Mutational analysis of a minibinder against a Variovorax Knr4/Smi1-like protein

The target is a Knr4/Smi1-like domain-containing protein from Variovorax, and the sequence used may represent one domain of it.

Target sequence: MVNFKSLGLSEAELSKFEKLGIPYKKSLKKELLAASKIGPASEAEINELEADFGRLPEDYREFLSTINGGVPDRNGFVLNGKKISLSEFFAVDGPKNISQTIRSKLVGYENRIPSNSIPIGGTVGGDLILMFVGGHGGFSGIYLWRHEIEAENAGNEFYGNVEKLTEDFSSLLASLV

Starting binder, 68 residues: SPSEQVEILLVLMQYVAENYEEFVEKVKDMTPDEFVEYAKEELPQIDPEDIEKNKDFLKDWFDDFMSQ

Predicted structure:
């Protein structure tokens, strides 16, 4: 029901580069589009992620093995009566020009998010969607990581700015409007 | 190689699109040789040896960019 636009470079984005005066040889257009393409995550990529965090829920594992990140065509969900807009769900990894990947976010948010969380998406406002798979400390399911209150985290826990959204990935997708 | 050139170009175009005004200001007085060294520093996703190996490709790109 929810459809996804791939995170890879599109023809529309190449057209925008041209209008900005950012050159590329037109003979390379197909190669550029192909090299930036995000396809299904490999078994090896998923296994490495599971080695780091534990076994992924089957619905999310299937999402990575088929769609592997993307921009949903319905992006709104409600938390405490407020509508929040998703920007994208991350691919596991990808070509060097694409930063919307779990691996890139793990590097960028090192020591800022709980070490047992997987950053799986972002919001328009700059928040993260986190998945907890192990149940440690009572954290299991899909959470919002609130960047605006990050400075209010006490000590070394990194849990002070997370808020539960849904029990699983499929429930989050079903809630999107 | 052509595949290395495509990878470098993808990273470079994205970088320039995201940082356009700062990029133009930084590179406006550079020679093509200076630009190659700048790219090694500013595109950490790309192995500097791959940039050096493809420096003529980058110099041609830079000349095209600056000629507009």
């Amino acid at each position: 029901m929810v459809n996804f636009k791939s995170l890879g470079l599109s023809e529309a984005e190449l057209s925008k580069f041209e209008k900005l005066g950012i050159p590329y040889k037109k003979s390379l257009k197909k190669e550029l589009l192909a090299a930036s393409k995000i396809g299904p995550a490999s078994e090896a990529e998923i296994n490495e992620l599971e080695a780091d965090f534990g076994r992924l829920p089957e619905d999310y594992r299937e999402f990575l093995s088929t769609i592997n990140g993307g921009v949903p065509d319905r992006n709104g969900f409600v938390l405490n009566g407020k509508k929040i807009s998703l920007s994208e769900f991350f691919a596991v990894d990808g070509p060097k020009n694409i930063s919307q990947t779990i691996r890139s976010k793990l590097v960028g948010y090192e020591n800022r998010i709980p070490s047992n969380s997987i950053p799986i998406g972002g919001t328009v406002g700059g928040d993260l969607i986190l998945m907890f798979v192990g149940g440690h400390g009572g954290f299991s399911g899909i959470y919002l990581w609130r960047h605006e209150i990050e400075a209010e985290n006490a000590g070394n826990e990194f849990y002070g700015n997370v808020e539960k959204l849904t029990e699983d990935f499929s429930s989050l997708l079903a809630s999107l409007v | 190689s052509p595949s290395e050139q495509v990878e470098i170009l993808l990273v470079l175009m994205q970088y320039v699109a995201e940082n356009y005004e700062e990029f133009v200001e930084k590179v406006k007085d550079m020679t093509p040789d200076e630009f190659v060294e700048y790219a090694k520093e500013e595109l950490p996703q790309i192995d500097p040896e791959d940039i050096e190996k493809n420096k003529d490709f980058l110099k041609d790109w830079f000349d095209d960019f600056m000629s507009q």

The site comprises the target's helical residues L14, F17, L20, L28, E31, L32, A35 and S36, together with its loop residues L9, G21 to K25 and P95 to N97. The starting binder faces it mainly with helices 1 and 4. All structures and binding effects described here are computed, not measured. Each design mutates the parent sequence, meaning the best binder up to that point, and is compared with it.

Design 1. With M13R+Q45L+I46L applied, binding is predicted to be greatly reduced. In the parent, M13 of helix 1 rests against target F17, I22, Y24 and L32, while the binder's loop residue Q45 hydrogen-bonds through its backbone to target K96 and I46 only grazes that lysine. The variant has no reliable bound model. Placing a charged arginine among hydrophobic side chains is a plausible cause, although the loop mutations may contribute.

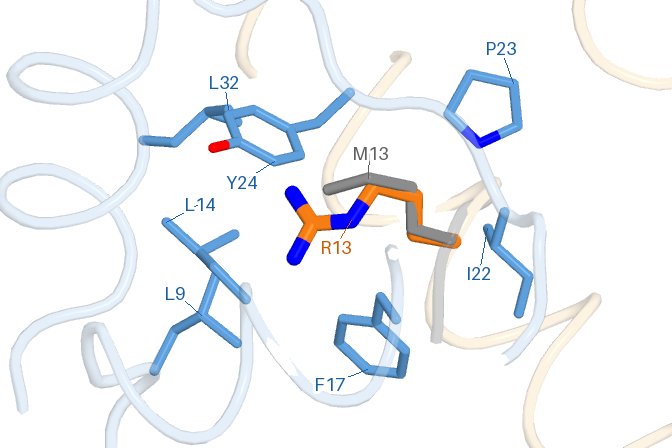
M13R beside target F17, I22, Y24 and L32, with the old side chain in gray, the new one in orange and target residues in blue. These views use one predicted model apiece and draw its polar contacts as dashes; the discussion ignores those that don't recur across predictions.

Design 2. E7S+F65L is predicted to destabilize the complex. In helix 1, E7 lies along target K96 and forms a salt bridge with it, whereas the short, neutral serine hardly reaches it. In helix 4, leucine preserves the contact of F65 with target P23. The lost charge pair is the more visible defect, but the two mutations are not separated here.

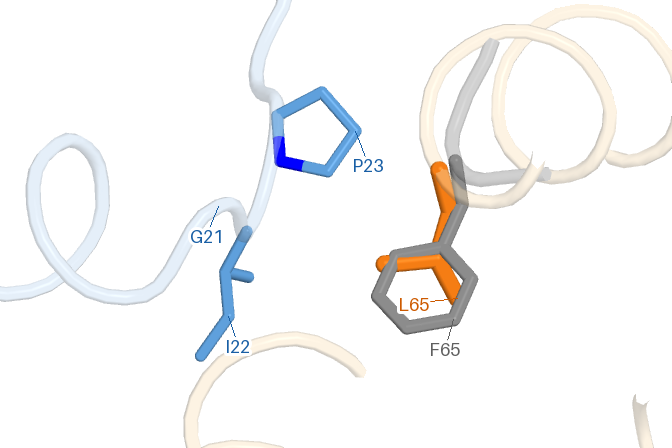
F65L with target G21, I22 and P23.

Design 3. If Q45Y+D64N is engineered into the binder, the target is expected to find it a looser partner. Tyrosine at loop position 45 still leans on target K96, but the backbone hydrogen bond disappears. N64 in helix 4 keeps the contact with target P23 while giving up a negative charge. Either change could account for the decline.

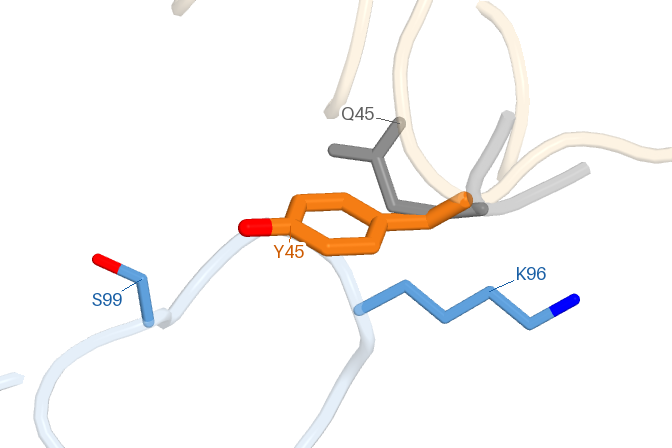
Q45Y with target K96 and S99.

Design 4. With E7R+L9M, modelled binding is reduced. Methionine retains the contacts of binder L9 with target Y24 and L32, but R7 makes no stable contact, and the binder's V11 contact and Q45 hydrogen bond with target K96 are also lost. A positive charge in place of the lysine's salt-bridge partner probably disfavors this part of the interface.

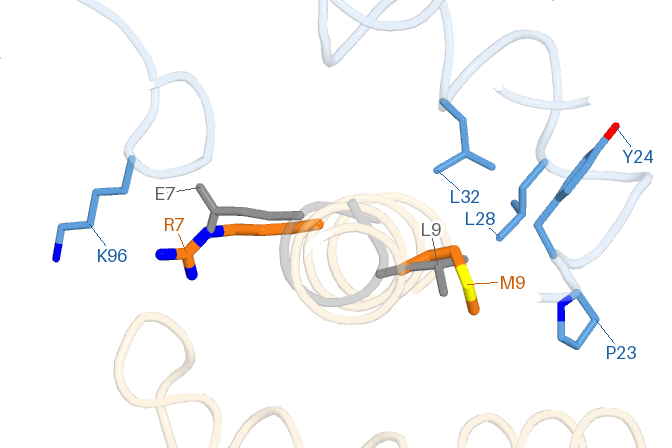
L9M and E7R with target Y24, L28, L32 and K96.

Design 5. F57D stabilizes the predicted complex, and this design becomes the parent sequence. Neither side chain at this helix 4 position touches the target consistently, and binder M13 loses its contact with target L32, so the contacts do not explain the gain. Added negative charge may suit a site bearing lysines, but that is conjecture.

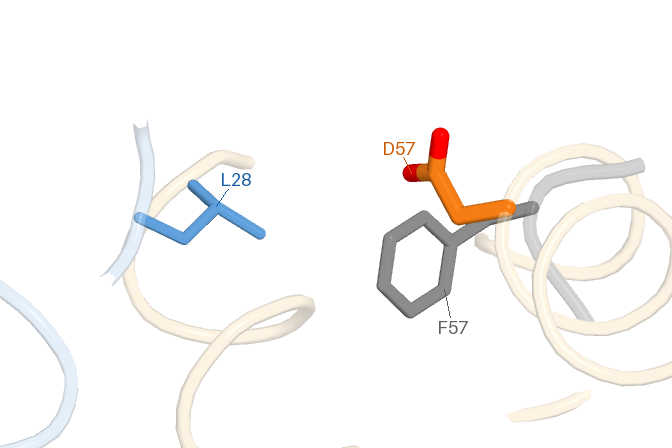
F57D with target L28.

Design 6. P2N+Q14D+Q68N is expected to make the binder a looser partner. Position 2 has no lasting target contact before or after. In helix 1, Q14 only brushes target L9, F17 and N97, while D14 settles against N97. At the C-terminus, N68 keeps the hydrogen bond to the backbone of target G21 but no longer packs against it. These small shifts identify no single cause.

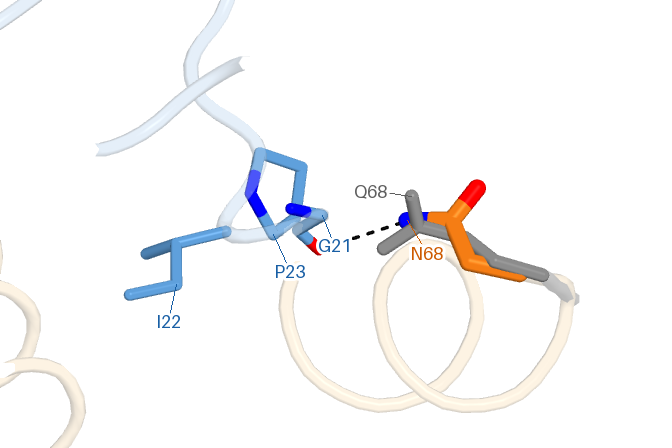
Q68N with target G21, I22 and P23.

Design 7. With E4L+V6I+V16A applied, binding is predicted to be enhanced, and all three helix 1 mutations pass into the parent sequence. Isoleucine keeps the contacts of V6 with target E31 and L32 and also reaches L28, which suggests fuller coverage of that largely hydrophobic patch. A16 still meets target I22, and position 4 stays out of the interface. Binder Y20 gains a contact with target L20, while Q68 loses its hydrogen bond to target G21. The gain belongs to the combination.

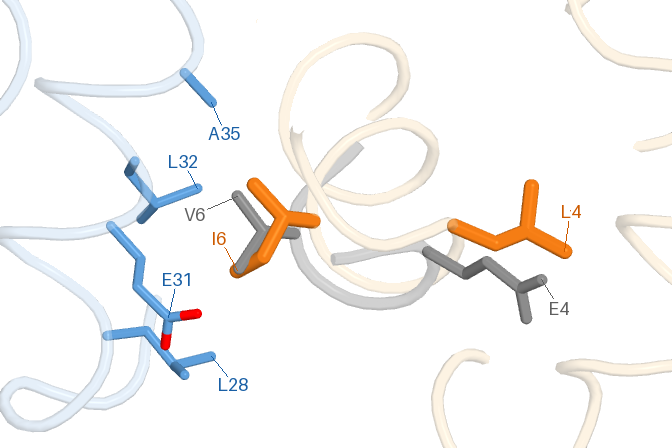
V6I and E4L with target L28, E31, L32 and A35.

Design 8. I6Y+Q14T stabilizes the modelled complex and is carried forward. Tyrosine covers the same target residues as isoleucine, L28, E31 and L32, and its ring and hydroxyl may suit this mix of nonpolar and charged groups. T14 only skims target F17. Contacts along helix 1 are redistributed: E7 gains packing on target P95 and a hydrogen bond to the K96 backbone, S3 takes over from P2 and L10 against target A35, and binder L9 eases off target L32. Neither mutation can be credited alone.

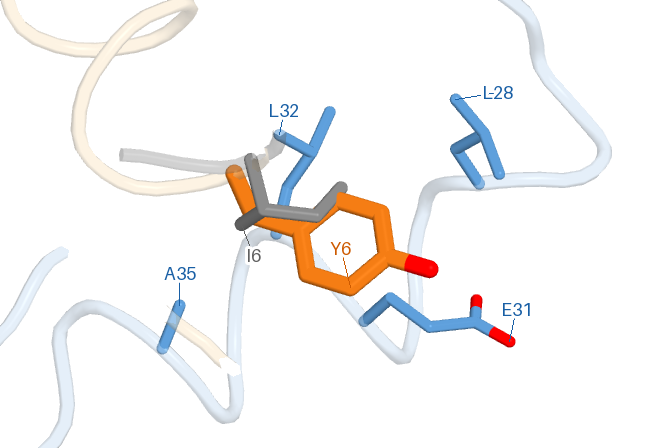
I6Y with target L28, E31, L32 and A35.

Design 9. If D60Y is introduced, the target is expected to find the binder a far looser partner. In the current parent, D60 of helix 4 forms a salt bridge with target K25. Tyrosine removes the charge and adds bulk, and the variant cannot be placed on the target with confidence. This single mutation suggests that the charge pair matters.

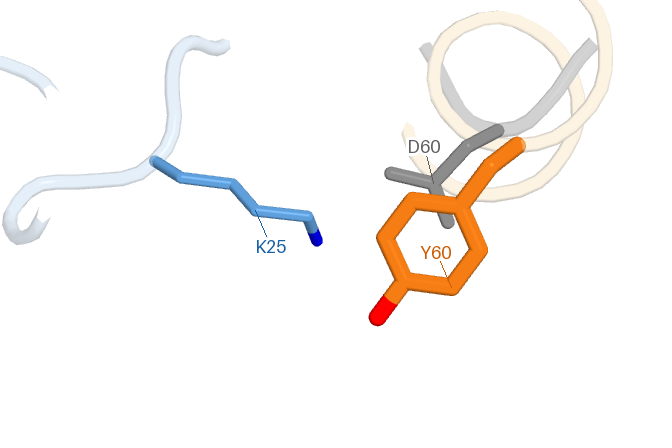
D60Y with target K25, the variant laid onto the parent's pose.

Design 10. With Y6N+L10R+A16N, predicted binding is sharply reduced. In the parent, Y6 covers target L28, E31 and L32, L10 sits on target L32 and N97, and A16 lies at the edge of target I22. No dependable complex emerges for the variant. Polar or charged groups along this mostly nonpolar face of helix 1 are likely costly to bury, though their individual effects are unresolved.

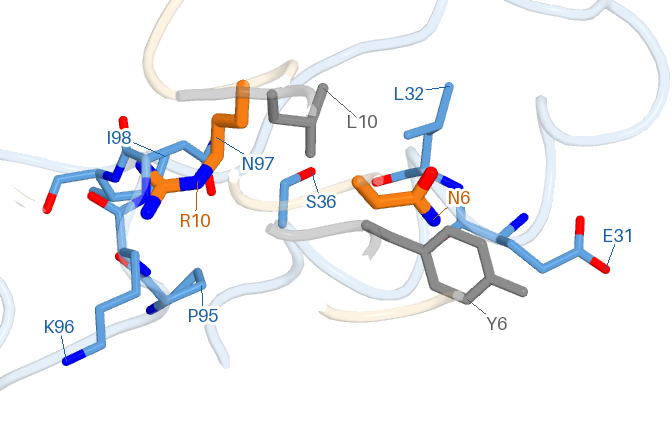
Y6N and L10R with target E31, L32, S36 and N97, the variant laid onto the parent's pose.

Design 11. E7K+A17G+I46T strongly destabilizes the computed complex. The binder shifts position, K7 loses the glutamate's contacts with target P95 and K96, and T46 in the loop no longer rests on K96. In helix 1, glycine gives up the contact of A17 with target F17 and may also weaken the helix. Binder V11 leaves target K96 and N97, so much of the hold on that loop is gone.

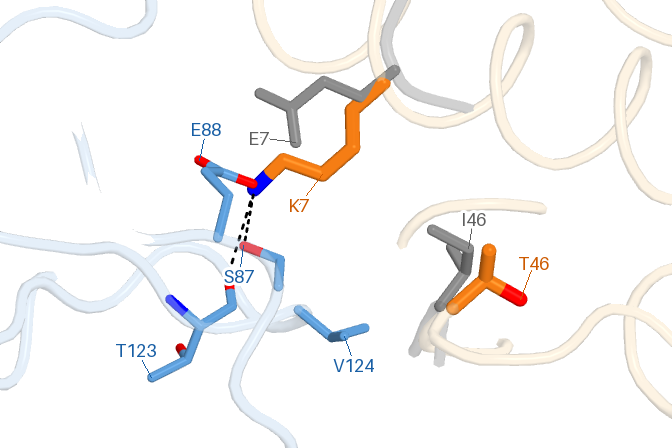
E7K and I46T with target S87, E88, T123 and V124, the parent binder laid onto the variant's pose.

Design 12. The reversion A16V is expected to yield a much looser partner. Valine presses on target I22, which alanine only grazes in the parent, and binder I46 loses its contact with target K96. Closer contact is therefore no benefit here. The branched valine may crowd the site or suit helix 1 less well, and the result supports retaining the alanine from design 7.

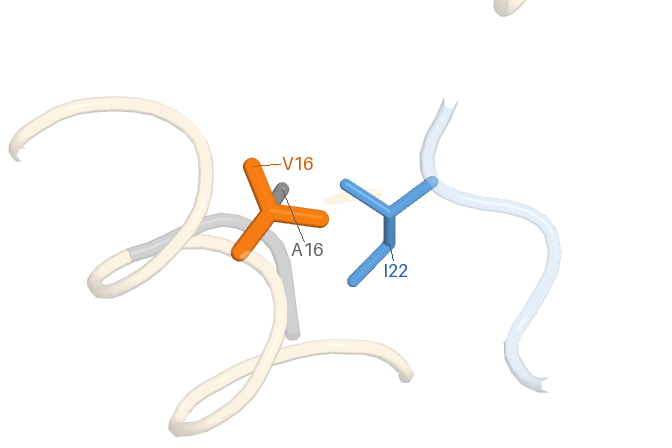
A16V with target I22.

Design 13. With V11K+F65M applied, binding is predicted to fall steeply. In the parent, V11 of helix 1 lies against target K96 and N97, and F65 of helix 4 against target P23. The variant finds no convincing bound arrangement. K11 would put a positive charge beside a target lysine, and M65 removes an aromatic ring from beside the proline, so either could be responsible.

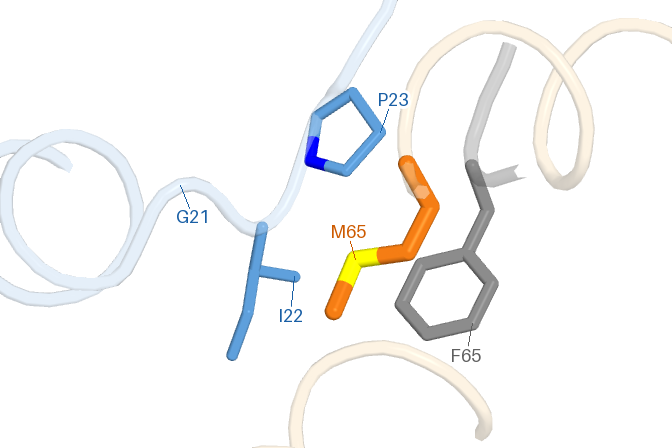
F65M with target G21, I22 and P23.

Design 14. E7S alone greatly destabilizes the predicted complex. Serine loses the packing on target P95 and K96 and the hydrogen bond to the K96 backbone, leaving only a faint contact with target A35. Binder L10 gains target A35 and S36, and Y20 hydrogen-bonds to the backbone of target L20, but these do not compensate. Position 7 appears to need the reach and acidic group of glutamate.

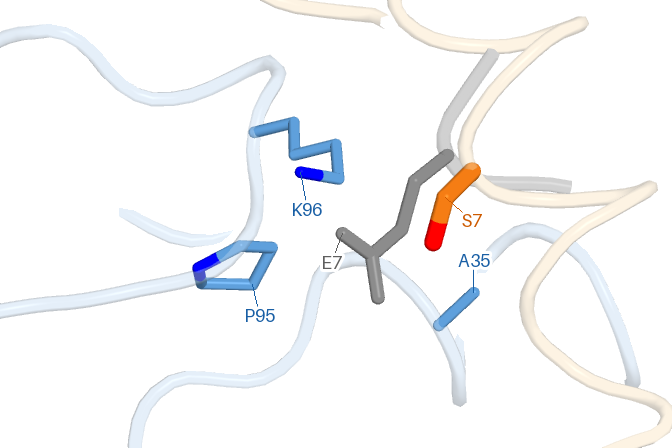
E7S with target A35, P95 and K96.

Design 15. If L9Y is engineered into helix 1, the binder is expected to be a far looser partner. Like leucine, tyrosine makes only marginal contact with target L32. Elsewhere, binder L10 and M13 gain contacts, but S3 leaves target A35, and both D60 and D64 lose their salt bridges with target K25. The larger ring may disturb how the binder's helices sit together on the target.

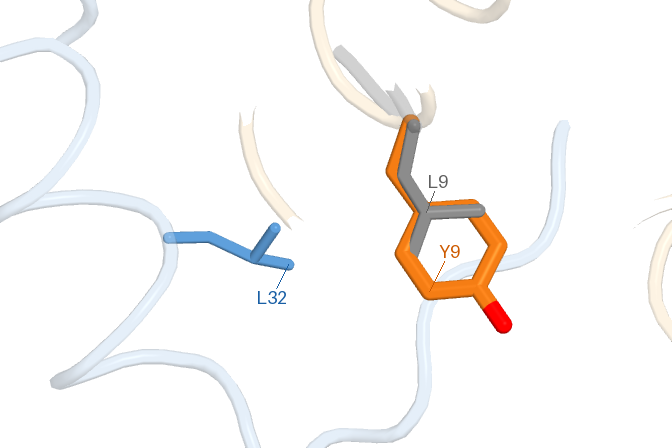
L9Y with target L32.

Design 16. With Q45R+D60R, modelled binding is reduced. Whereas Q45 scarcely meets target K96 in this parent, R45 forms backbone-mediated hydrogen bonds with it and reaches target S99. However, R60 has no stable target contact, and the salt bridges to target K25 from positions 60 and 64 both vanish. As with D60Y, losing the acid probably outweighs any gain elsewhere.

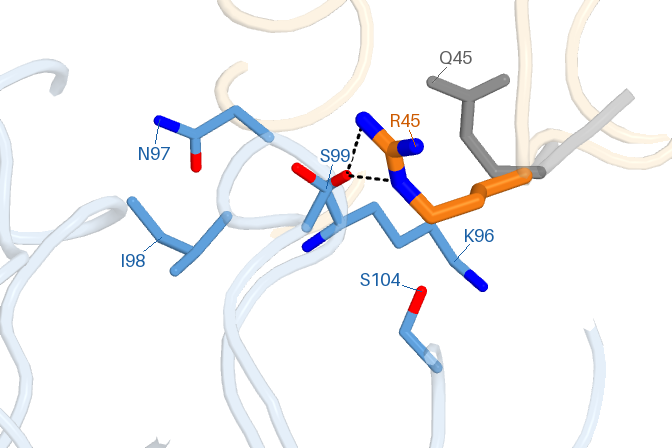
Q45R with target K96, N97 and S99.

Design 17. E7K+L10F is predicted to destabilize the complex. Phenylalanine trades the contacts of L10 with target L32 and N97 for target L9, A35, S36 and P95. K7 leaves target P95 and K96, while binder Y6 loses target L32 and V11 loses target K96. The decline matches the other replacements of E7, so the effect of phenylalanine itself remains uncertain.

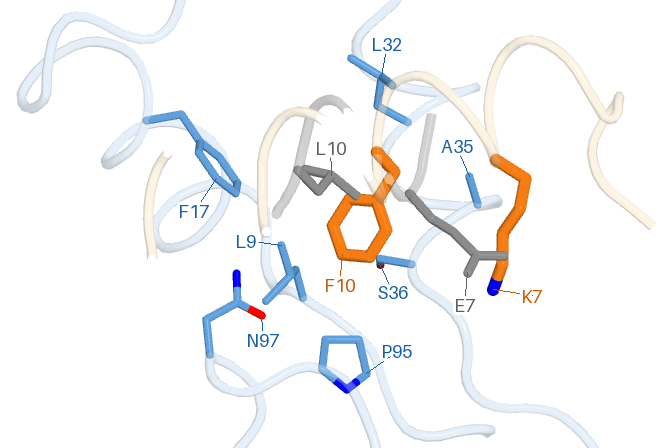
L10F and E7K with target L9, L32, A35, S36 and P95.

Design 18. Y20W is expected to make the binder a looser partner. At this helix 2 position, tryptophan extends the tyrosine's contact with target I22 to target L20 and G21. Binder L10 and M13 gain contacts, but S3 comes off target A35, E7 off target K96 and M13 off target Y24. The larger ring may displace helix 1 from a better fit.

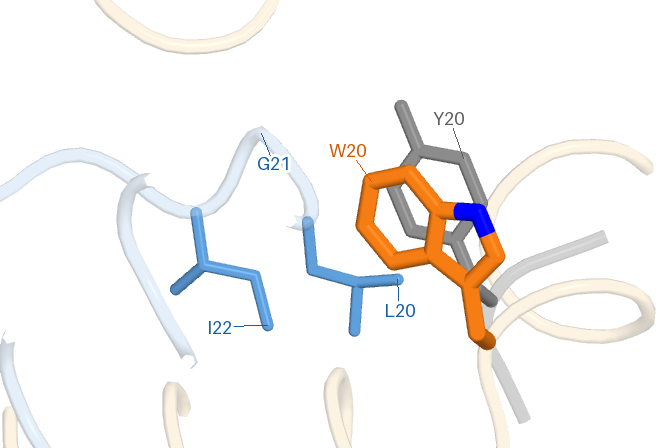
Y20W with target L20, G21 and I22.

The best binder overall is design 8, which carries E4L+V6Y+Q14T+V16A+F57D relative to the start. It is predicted to bind far better than the starting sequence, and its interface is modelled with confidence.

Final binder sequence: SPSLQYEILLVLMTYAAENYEEFVEKVKDMTPDEFVEYAKEELPQIDPEDIEKNKDDLKDWFDDFMSQ

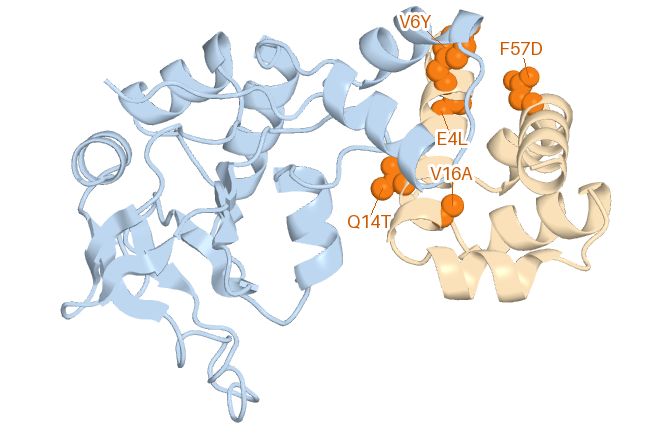
The whole final complex, with the target in pale blue, the binder in pale orange and side chains that differ from the start as orange spheres.

For this target, the predictions favor a largely nonpolar face on helix 1. Binder Y6 covers target L28, E31 and L32, L10 meets L32 and N97, V11 meets K96 and N97, and M13 and A17 share F17, with M13 also reaching I22 and Y24. On helix 4, binder W61 and F65 lie against target P23, and W61 hydrogen-bonds to its backbone. Acidic side chains are favored near the target's lysines: E7 at P95 and K96, and D60 and D64 at K25. Position 57 does better as aspartate than as phenylalanine, despite making no steady contact.

The predictions disfavor removing the acid at binder position 7 or 60, and every combination placing a positive charge at 7, 10, 11, 13 or 60 fares worse. They also discourage extra bulk at the margins, preferring alanine to valine at 16, leucine to tyrosine at 9 and tyrosine to tryptophan at 20, even where the larger residue touches more of the target.